Q: The target is the helix-turn-helix domain protein from Marivirga tractuosa, a member of a family best known for binding DNA. Its sequence: MLGQFYLSIVEELLKEYFADVLKEVRLEKGLTQQKLCDLANMERVVLSRIERKISFPSIPTLFRLCVVLGIKPSEIVKKVESRQNKA
The binder is a nanobody. The starting sequence: QVQLQESGGGLVMTGGSLRLSCAVSGRISSIIIMAWFRQAPGKEREFVSGMMWSKDLSYSADSVKDRFTISRDKTKNTVYLQMNSLKPEDTAVYYCAADVILLNEGGLSPEGFDYWGQGTQVTVSS

Here is the predicted structure of the unmutated complex.
């Protein structure tokens, strides 16, 4: 009950921060959603839901995106953590 | 970095209502969770109700969930606790608290909250 509430908060913040970080990195690399998904061999709707803060990626999906984006998954996690401190 | 100031406490009869306010100032953008805790004489500080600052996601302890409602007004930077159907066992000092760290090891225990107000007394008489 109380722990479920805390986990819900964590999930909402992670969705928000991951979406913002992934979009920033994608745009920095000059990629559209469609192009990123083509290169990552994934459906555009999956990336769209992530960037719209509706869902967040599974670990395998995060790694696939990071390979295409040329960034370490650990660096994405660092950027996500940094956003809470900048807010 | 975050300052919290409670108000609205007082004496009320059993069955009555009170609305507590917590004025928030400082680095408000860093706040993840706002919560109300209470401490009755001789007891430990206990969680009453909490909510996410950025979204309308809240939770209240089972003992009060039918009677107490947490809310916030982002334009006034204020958190509220609406307390209805008050009982003598609700008598306590009520504290406003803020958590600014994601994945805090203290969670929603008092140890997990970084900033505290000074408290406001609520007394429910028979």
């Amino acid at each position: 009950m109380l722990g479920q509430f805390y986990l819900s908060i964590v999930e909402e913040l992670l969705k928000e921060y991951f979406a913002d970080v992934l979009k920033e990195v994608r745009l920095e690399k000059g990629l559209t959603q469609q192009k990123l998904c083509d290169l990552a061999n994934m459906e555009r709707v999956v990336l769209s839901r992530i960037e719209r803060k509706i869902s967040f990626p599974s670990i395998p999906t995060l790694f696939r995106l990071c390979v295409v984006l040329g960034i370490k998954p650990s660096e994405i996690v660092k950027k996500v953590e940094s956003r809470q401190n900048k807010a | 970095q975050v300052q919290l100031q409670e108000s609205g406490g007082g004496l009320v009869m059993t069955g009555g209502s009170l609305r507590l306010s917590c004025a928030v100032s400082g680095r408000i953008s860093s706040i993840i969770i706002m919560a109300w805790f209470r401490q009755a004489p001789g007891k430990e500080r206990e969680f009453v109700s909490g909510m996410m600052w950025s979204k309308d996601l809240s939770y209240s302890a089972d003992s009060v969930k039918d009677r107490f409602t947490i809310s916030r007004d982002k334009t006034k930077n204020t958190v509220y606790l609406q307390m209805n159907s008050l009982k003598p066992e609700d008598t306590a000092v009520y504290y406003c608290a803020a958590d600014v760290i994601l994945l805090n090891e203290g969670g929603l225990s008092p140890e997990g909250f970084d900033y505290w107000g000074q408290g406001t007394q609520v007394t429910v008489s028979s």
Which part of the target is in play?

A: A patch made mostly of helix. It offers nonpolar and aromatic side chains (Leu2, Phe5, Tyr6, Ile9, Val10, Leu13, Leu14, Tyr17, Val80) with acidic ones among them (Glu12, Glu16, Glu81). Met1 and the tail from Arg83 to Ala87 lie in loops. Numbers run sequentially along each chain, not by an antibody scheme. No laboratory binding data enter this discussion: the structures and the effects are all computed. For the starting binder, the model gives no placement on the target that can be trusted, so its contacts are unknown.

Q: Round one is Met52 to Asp, in CDR2. How does swapping a long nonpolar side chain for a short negative one fare?

A: It scores below the parent, which stays as it is. Neither version has a dependable placement, so no contact explains the drop. One inference is that a negative charge suits a patch containing glutamates poorly, and that the nonpolar bulk of methionine is missed.

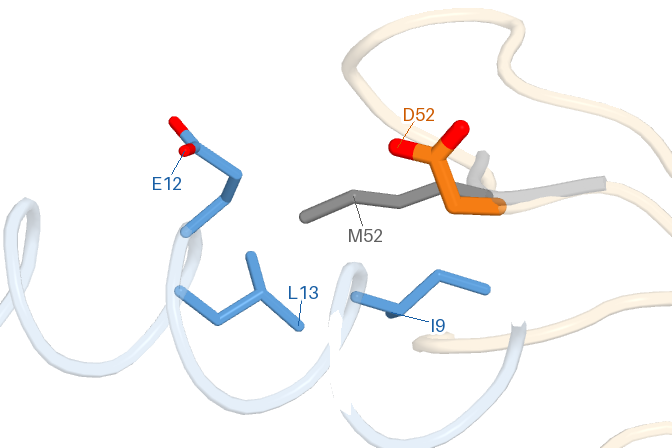
Met52 to Asp on the binder, with old side chain gray, new one orange, and target residues Ile9, Glu12 and Leu13 blue. Throughout, dashed lines are the polar contacts of just the one model drawn; the text goes by what most predictions agree on, which may be fewer bonds.

Q: Round two puts the opposite charge at the same place, Met52 to Arg, together with Leu103 to Asp in CDR3. What is the result?

A: The pair is computed to be unfavorable, and the parent is kept. Again there is no reliable placement to read. Both replacements trade a nonpolar side chain for a charged one, which may be the trouble, but the round cannot say which of them costs more.

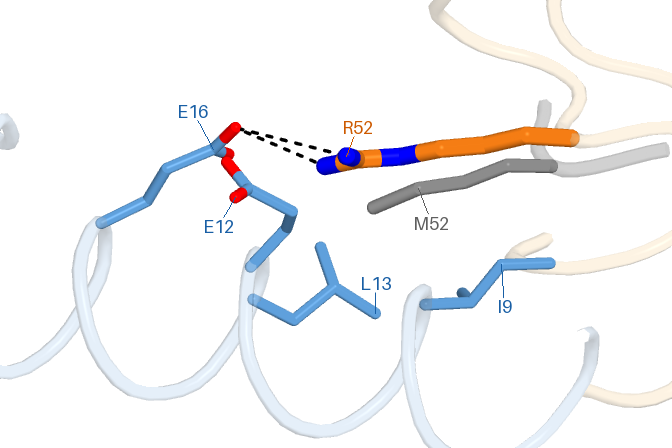
Met52 to Arg on the binder, shown near target residues Ile9, Glu12, Leu13 and Glu16.

Q: Round three turns to CDR1, with Ser29 to Tyr. Does a large aromatic ring in place of a small polar side chain change anything?

A: Hardly: the variant scores level with the parent and is not carried forward. The contacts at this position are unknown before and after, so the predictions offer no reason for the tie.

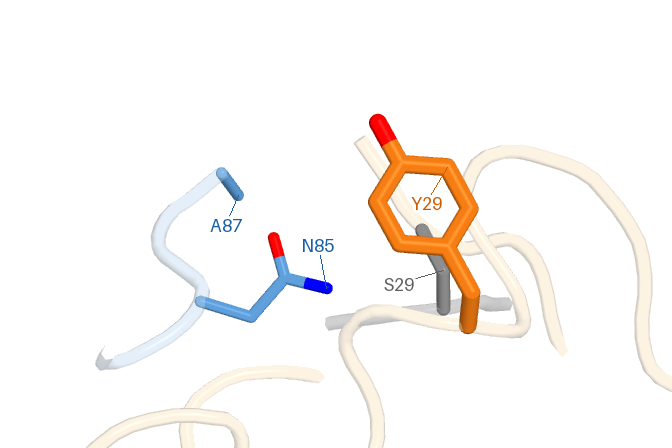
Ser29 to Tyr on the binder, shown near target residues Asn85 and Ala87.

Q: Round four pairs Ile32 to Leu, in CDR1, with Met52 to Asp. How does the pair do?

A: It is predicted to bind worse, and the parent stands. Isoleucine and leucine are close in size and both nonpolar, while Asp52 already scores below the parent by itself. The aspartate is therefore the likelier cause, though Leu32 is not tested alone and no trusted contacts settle it.

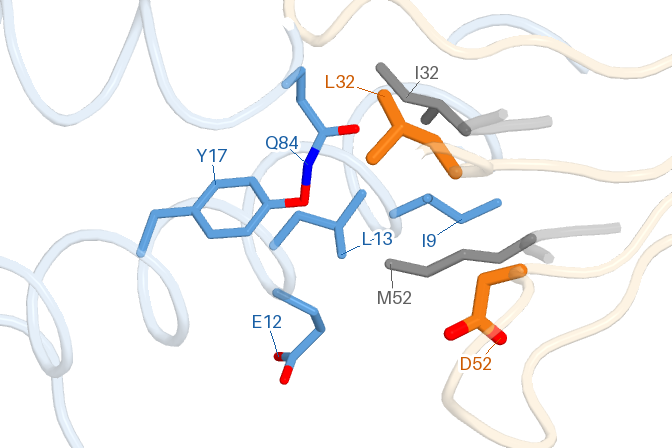
Ile32 to Leu and Met52 to Asp on the binder, shown near target residues Ile9, Glu12, Leu13, Tyr17 and Gln84.

Q: Round five is Asp99 to Lys, at the start of the CDR3 loop. What does reversing this charge do?

A: It is predicted to stabilize the complex, so Lys99 joins the parent. The model now also gives a placement that can be read, with Lys99 lying against the target's Tyr6. What Asp99 does beforehand is unknown. A plausible reason is that lysine removes a negative charge facing a patch with several glutamates, and its long chain can rest on the tyrosine.

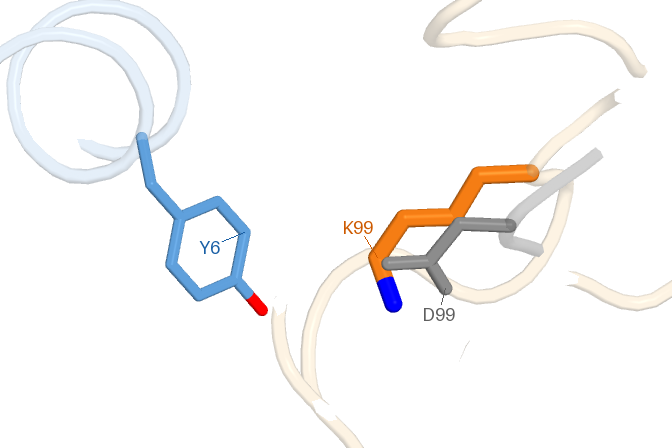
Asp99 to Lys on the binder, shown with target residue Tyr6.

Q: Round six combines Ile33 to Tyr, in CDR1, with Asn104 to Arg, in CDR3. How do these two larger side chains fare?

A: Very badly: the pair scores far below the parent, which is retained. In the parent, Ile33 sits against the target's Ile9, and Asn104 only grazes Tyr6. With both replacements the dependable placement is gone, so there are no new contacts to compare. The added bulk may not fit, but which side chain does the harm remains open.

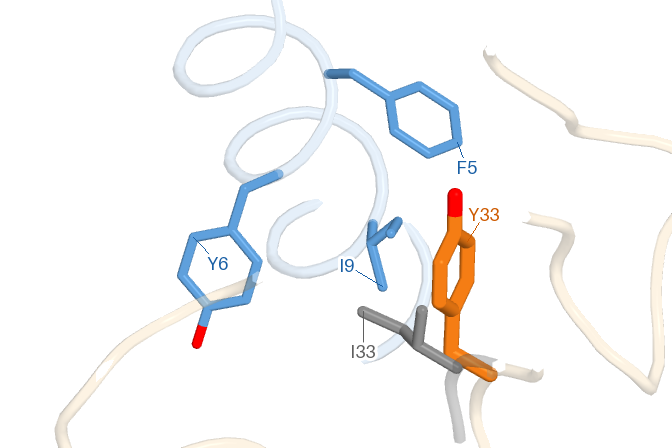
Ile33 to Tyr on the binder, shown near target residues Phe5, Tyr6 and Ile9.

Q: Round seven tries a gentler change at the same CDR1 position, Ile33 to Leu. Where does it land?

A: On a par with the parent, which does not change. Leu33 keeps the contact with the target's Ile9 and adds one with Phe5, while the binder's Leu102 picks up Gln84. The two side chains are alike in size and polarity, which fits the tie, although the extra contacts bring no computed gain.

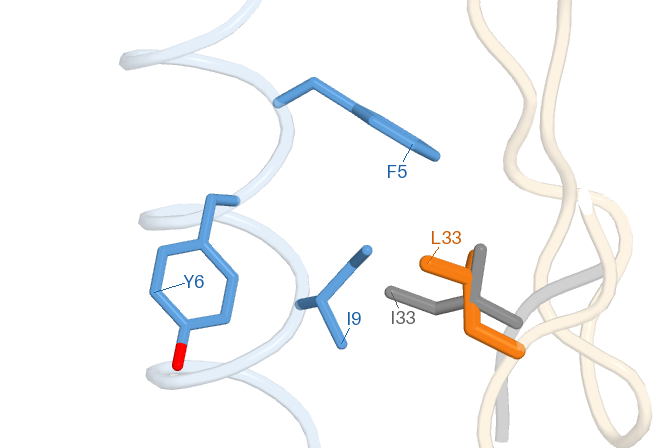
Ile33 to Leu on the binder, shown near target residues Phe5, Tyr6 and Ile9.

Q: Round eight replaces Ile32 with Phe in CDR1 and Leu108 with Met in CDR3. Does the pair shift the prediction?

A: No, it comes out about even, and neither replacement is kept. Ile32 touches the target's Leu13; Phe32 holds that contact and reaches Tyr17 and Gln84 as well. Met108 covers the same Leu2, Phe5 and Tyr6 as Leu108. Nonpolar replaces nonpolar at both places, which probably explains why so little changes.

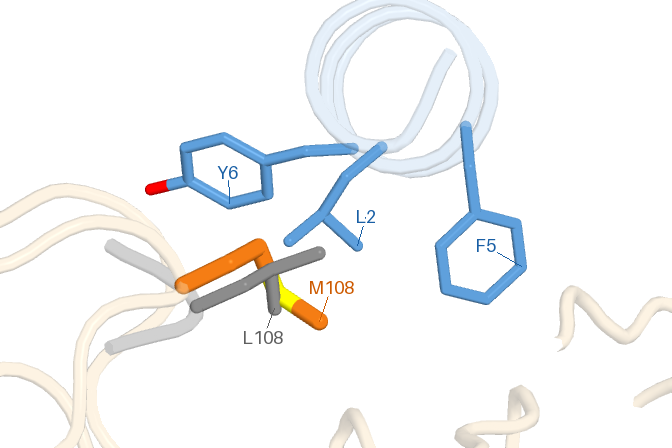
Leu108 to Met on the binder, shown near target residues Leu2, Phe5 and Tyr6.

Q: Round nine stays in CDR2, with Lys55 to Arg and Ser58 to Tyr. What happens?

A: The variant is predicted to bind about as well as the parent, which goes on unaltered. Lys55 forms a salt bridge with the target's Glu12, and Arg55 preserves it while also lying against that residue. Position 58 makes only light contact with Phe5, whether serine or tyrosine. Ile33 gains contact with Phe5. Since the positive charge is kept at 55, a similar score is unsurprising.

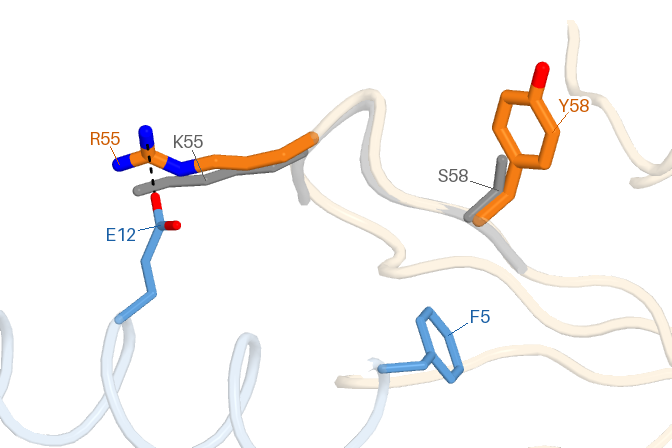
Lys55 to Arg and Ser58 to Tyr on the binder, shown near target residues Phe5 and Glu12.

Q: Round ten joins Ser58 to Thr, in CDR2, with Leu102 to Trp, in CDR3. How does the pair score?

A: Above the parent, so both replacements are carried forward. Thr58 still only brushes the target's Phe5. Position 102 changes much more. The leucine touches Val10 and Leu13, and its backbone hydrogen-bonds to Tyr6. The tryptophan retains all of this, spreads onto Leu14, Tyr17 and Val80, and its side chain hydrogen-bonds to the backbone of Val80 and Glu81. Ile33 also gains Tyr6. A broad aromatic ring suits a nonpolar patch, so Trp102 is the likelier source of the gain, though the round does not isolate it.

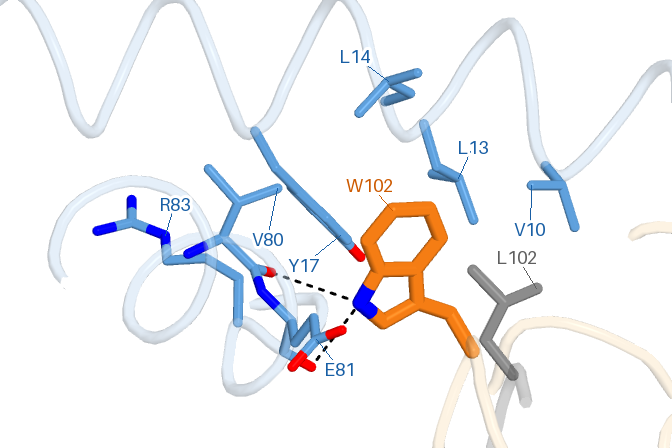
Leu102 to Trp on the binder, shown near target residues Val10, Leu13, Leu14, Tyr17, Val80, Glu81 and Arg83.

Q: Round eleven takes Thr58 to Gln and Ile101 to Leu, the latter in CDR3. What is the outcome?

A: No real change, and the parent keeps Thr58 and Ile101. Gln58 makes the same faint contact with the target's Phe5 as threonine does. Leu101 settles more firmly against Gln84 than Ile101, which just reaches it. That gain seems to count for little, perhaps because the contact is with a polar side chain in a loop.

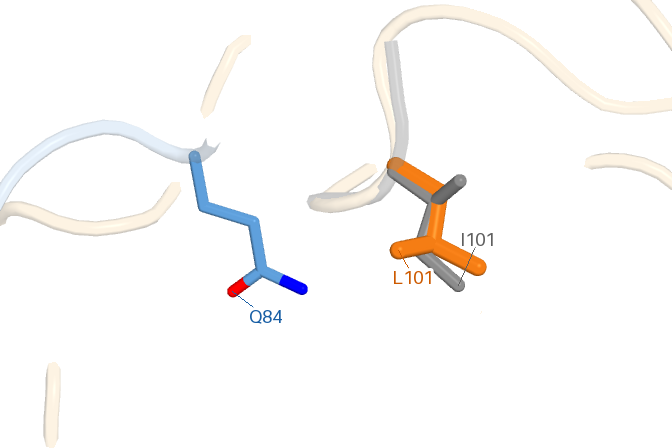
Ile101 to Leu on the binder, shown with target residue Gln84.

Q: Round twelve brings two arginines into CDR2, Ser54 to Arg and Leu57 to Arg. How do they do?

A: Together they are computed to be favorable, and both enter the parent. Ser54 has no lasting contact with the target, whereas Arg54 forms a salt bridge with Glu16. Leu57 lies against Phe5 and Ile9; Arg57 gives up Ile9, keeps Phe5, and adds a hydrogen bond to Ser8 and a salt bridge with Glu12. In CDR1, the Ser29 side chain now hydrogen-bonds to the backbone of Ala87, and the Ile31 backbone to Asn85. Positive charge opposite glutamates is the natural explanation, but the shares of the two arginines are not separated here.

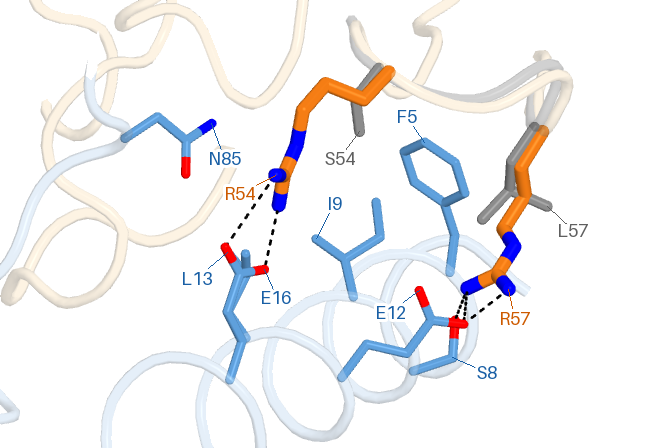
Ser54 to Arg and Leu57 to Arg on the binder, shown near target residues Phe5, Ser8, Ile9, Glu12, Leu13, Glu16 and Asn85.

Q: Round thirteen trims Ile33 to Val in CDR1 and adds bulk in CDR2 with Gly50 to Thr. Where does that leave the score?

A: Essentially where it was, so neither is adopted. Ile33 touches the target's Phe5, Tyr6 and Ile9, but the shorter Val33 keeps just a light contact with Ile9. Thr50 moves from grazing Phe5 to resting against it, while Arg57 loses its contact there. Gains and losses may offset each other, with one binder side chain replacing others on Phe5.

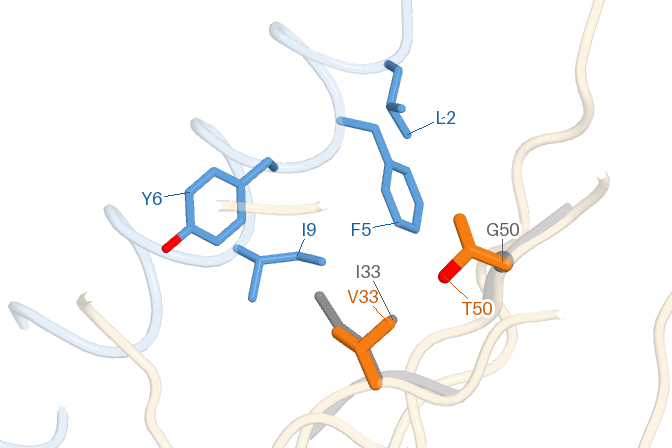
Ile33 to Val and Gly50 to Thr on the binder, shown near target residues Leu2, Phe5, Tyr6 and Ile9.

Q: Round fourteen covers Ile28 to Thr, in CDR1, and Ser109 to Gly, in CDR3. Do they matter?

A: Not noticeably; the score is about the same and the parent remains. None of the four side chains involved makes a lasting contact with the target, which fits the flat result. Arg57 no longer rests on Phe5 in this model, yet the score does not suffer.

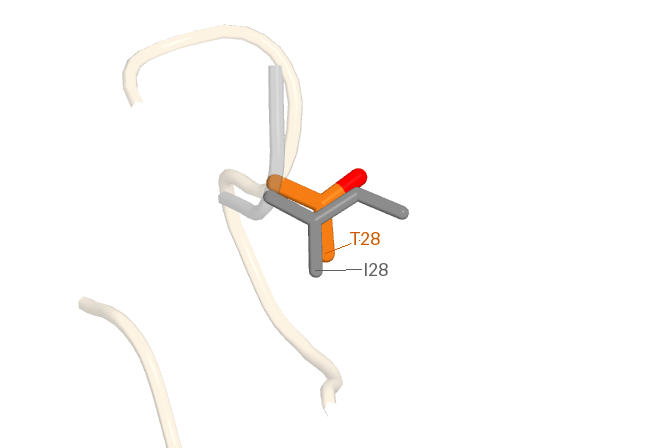
Ile28 to Thr on the binder, with no target residue close enough to be drawn.

Q: Round fifteen replaces Arg57 with Ile in CDR2 and Trp102 with Leu in CDR3. What does the prediction say?

A: The pair is predicted to destabilize the complex by a large margin, and the parent is kept. Ile57 still touches the target's Phe5 but lacks the links to Ser8 and Glu12. Leu102 keeps the backbone bond to Tyr6 and contacts with Val10, Leu13 and Leu14, and gains Gln84, but loses Tyr17, Val80 and Glu81. The CDR1 contacts with Asn85 and Ala87 vanish too. New contacts from Met52 to Leu13 and from the Leu103 backbone to Gln84 do not make up for this. Losing a charge and a large ring together plausibly explains the size of the drop, without dividing the blame.

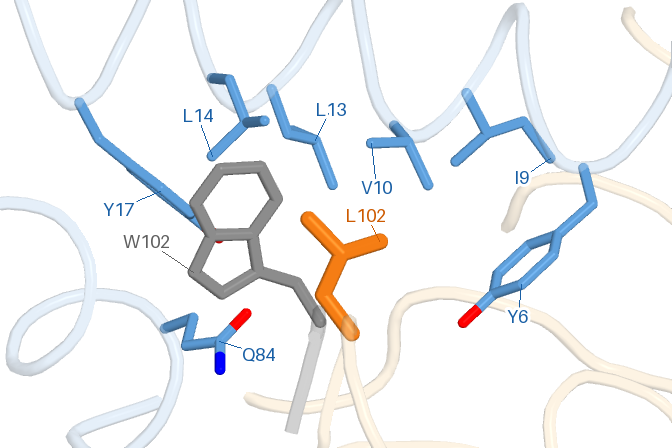
Trp102 to Leu on the binder, shown near target residues Tyr6, Ile9, Val10, Leu13, Leu14, Tyr17 and Gln84.

Q: Round sixteen works within CDR3, with Asn104 to Lys and Gly107 to Pro. How does this turn out?

A: It scores below the parent, so both originals stay. Asn104 and Gly107 each touch the target's Tyr6 only lightly. Lys104 loses that touch, while Pro107 gains fuller contact with Leu2 and Tyr6. Nearby, Leu103 trades Val10 for Glu81, and Leu108 lets go of Tyr6. Proline is stiffer than glycine and may disturb the loop, but Lys104 could contribute as well.

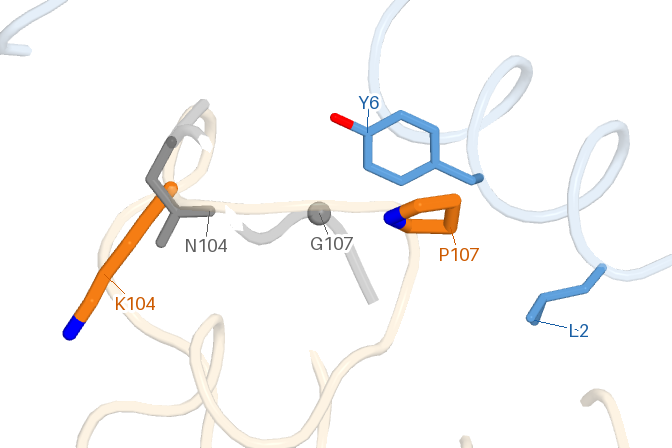
Asn104 to Lys and Gly107 to Pro on the binder, shown near target residues Leu2 and Tyr6.

Q: Round seventeen is a single replacement in CDR2, Arg57 to Ala. What does it show?

A: The variant is predicted to bind worse than the parent, which keeps Arg57. Alanine loses the hydrogen bond to the target's Ser8 and the salt bridge with Glu12, and barely reaches Phe5. Because nothing else is replaced, the loss belongs to this position. Alanine removes both charge and length, so either or both may matter.

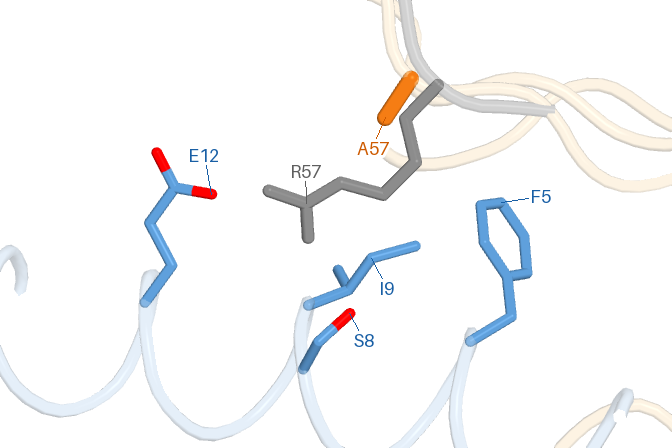
Arg57 to Ala on the binder, shown near target residues Phe5, Ser8, Ile9 and Glu12.

Q: Which design is the overall best, then?

A: The parent that stands after round twelve, carrying Lys99, Thr58, Trp102, Arg54 and Arg57. It scores far above the start, and the model is moderately confident in its interface. Its sequence: QVQLQESGGGLVMTGGSLRLSCAVSGRISSIIIMAWFRQAPGKEREFVSGMMWRKDRTYSADSVKDRFTISRDKTKNTVYLQMNSLKPEDTAVYYCAAKVIWLNEGGLSPEGFDYWGQGTQVTVSS

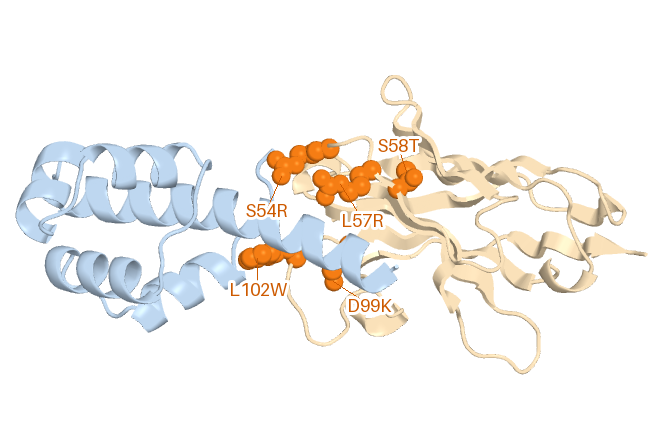
The whole complex, with target pale blue, binder pale orange, and the side chains that differ from the start as orange spheres.

Q: What does this target want from a binder?

A: The predictions favor nonpolar and aromatic side chains over the helical patch, with positive charges beside its glutamates.

In CDR3, position 102 favors a broad aromatic: tryptophan arrives in a pair that gains and leaves in a pair that loses heavily. Position 108 wants a nonpolar side chain, leucine or methionine. Lysine is favored over aspartate at 99. At 103, leucine is the safer choice, since aspartate appears only in a losing pair. Keeping Asn104 and Gly107 is also prudent, though their replacements are never tested alone.

In CDR2, arginine at 57 has the clearest support, toward Glu12 and Ser8. Arg54, facing Glu16, is promising but not isolated. Position 55 accepts lysine or arginine, both of which pair with Glu12. Position 52 should stay nonpolar: aspartate loses alone, and arginine loses in a pair. Position 58 tolerates variety.

In CDR1, position 33 suits a mid-sized nonpolar side chain, while tyrosine there belongs to a pair that fails badly. Position 32 accepts phenylalanine as well as isoleucine. Tyr59 in CDR2 and Phe47 in the framework also touch the nonpolar patch, but they are never varied, so their importance is untested.

The main things to avoid are negative charge facing this patch, the loss of Arg57, and the assumption that every added contact improves the predicted binding.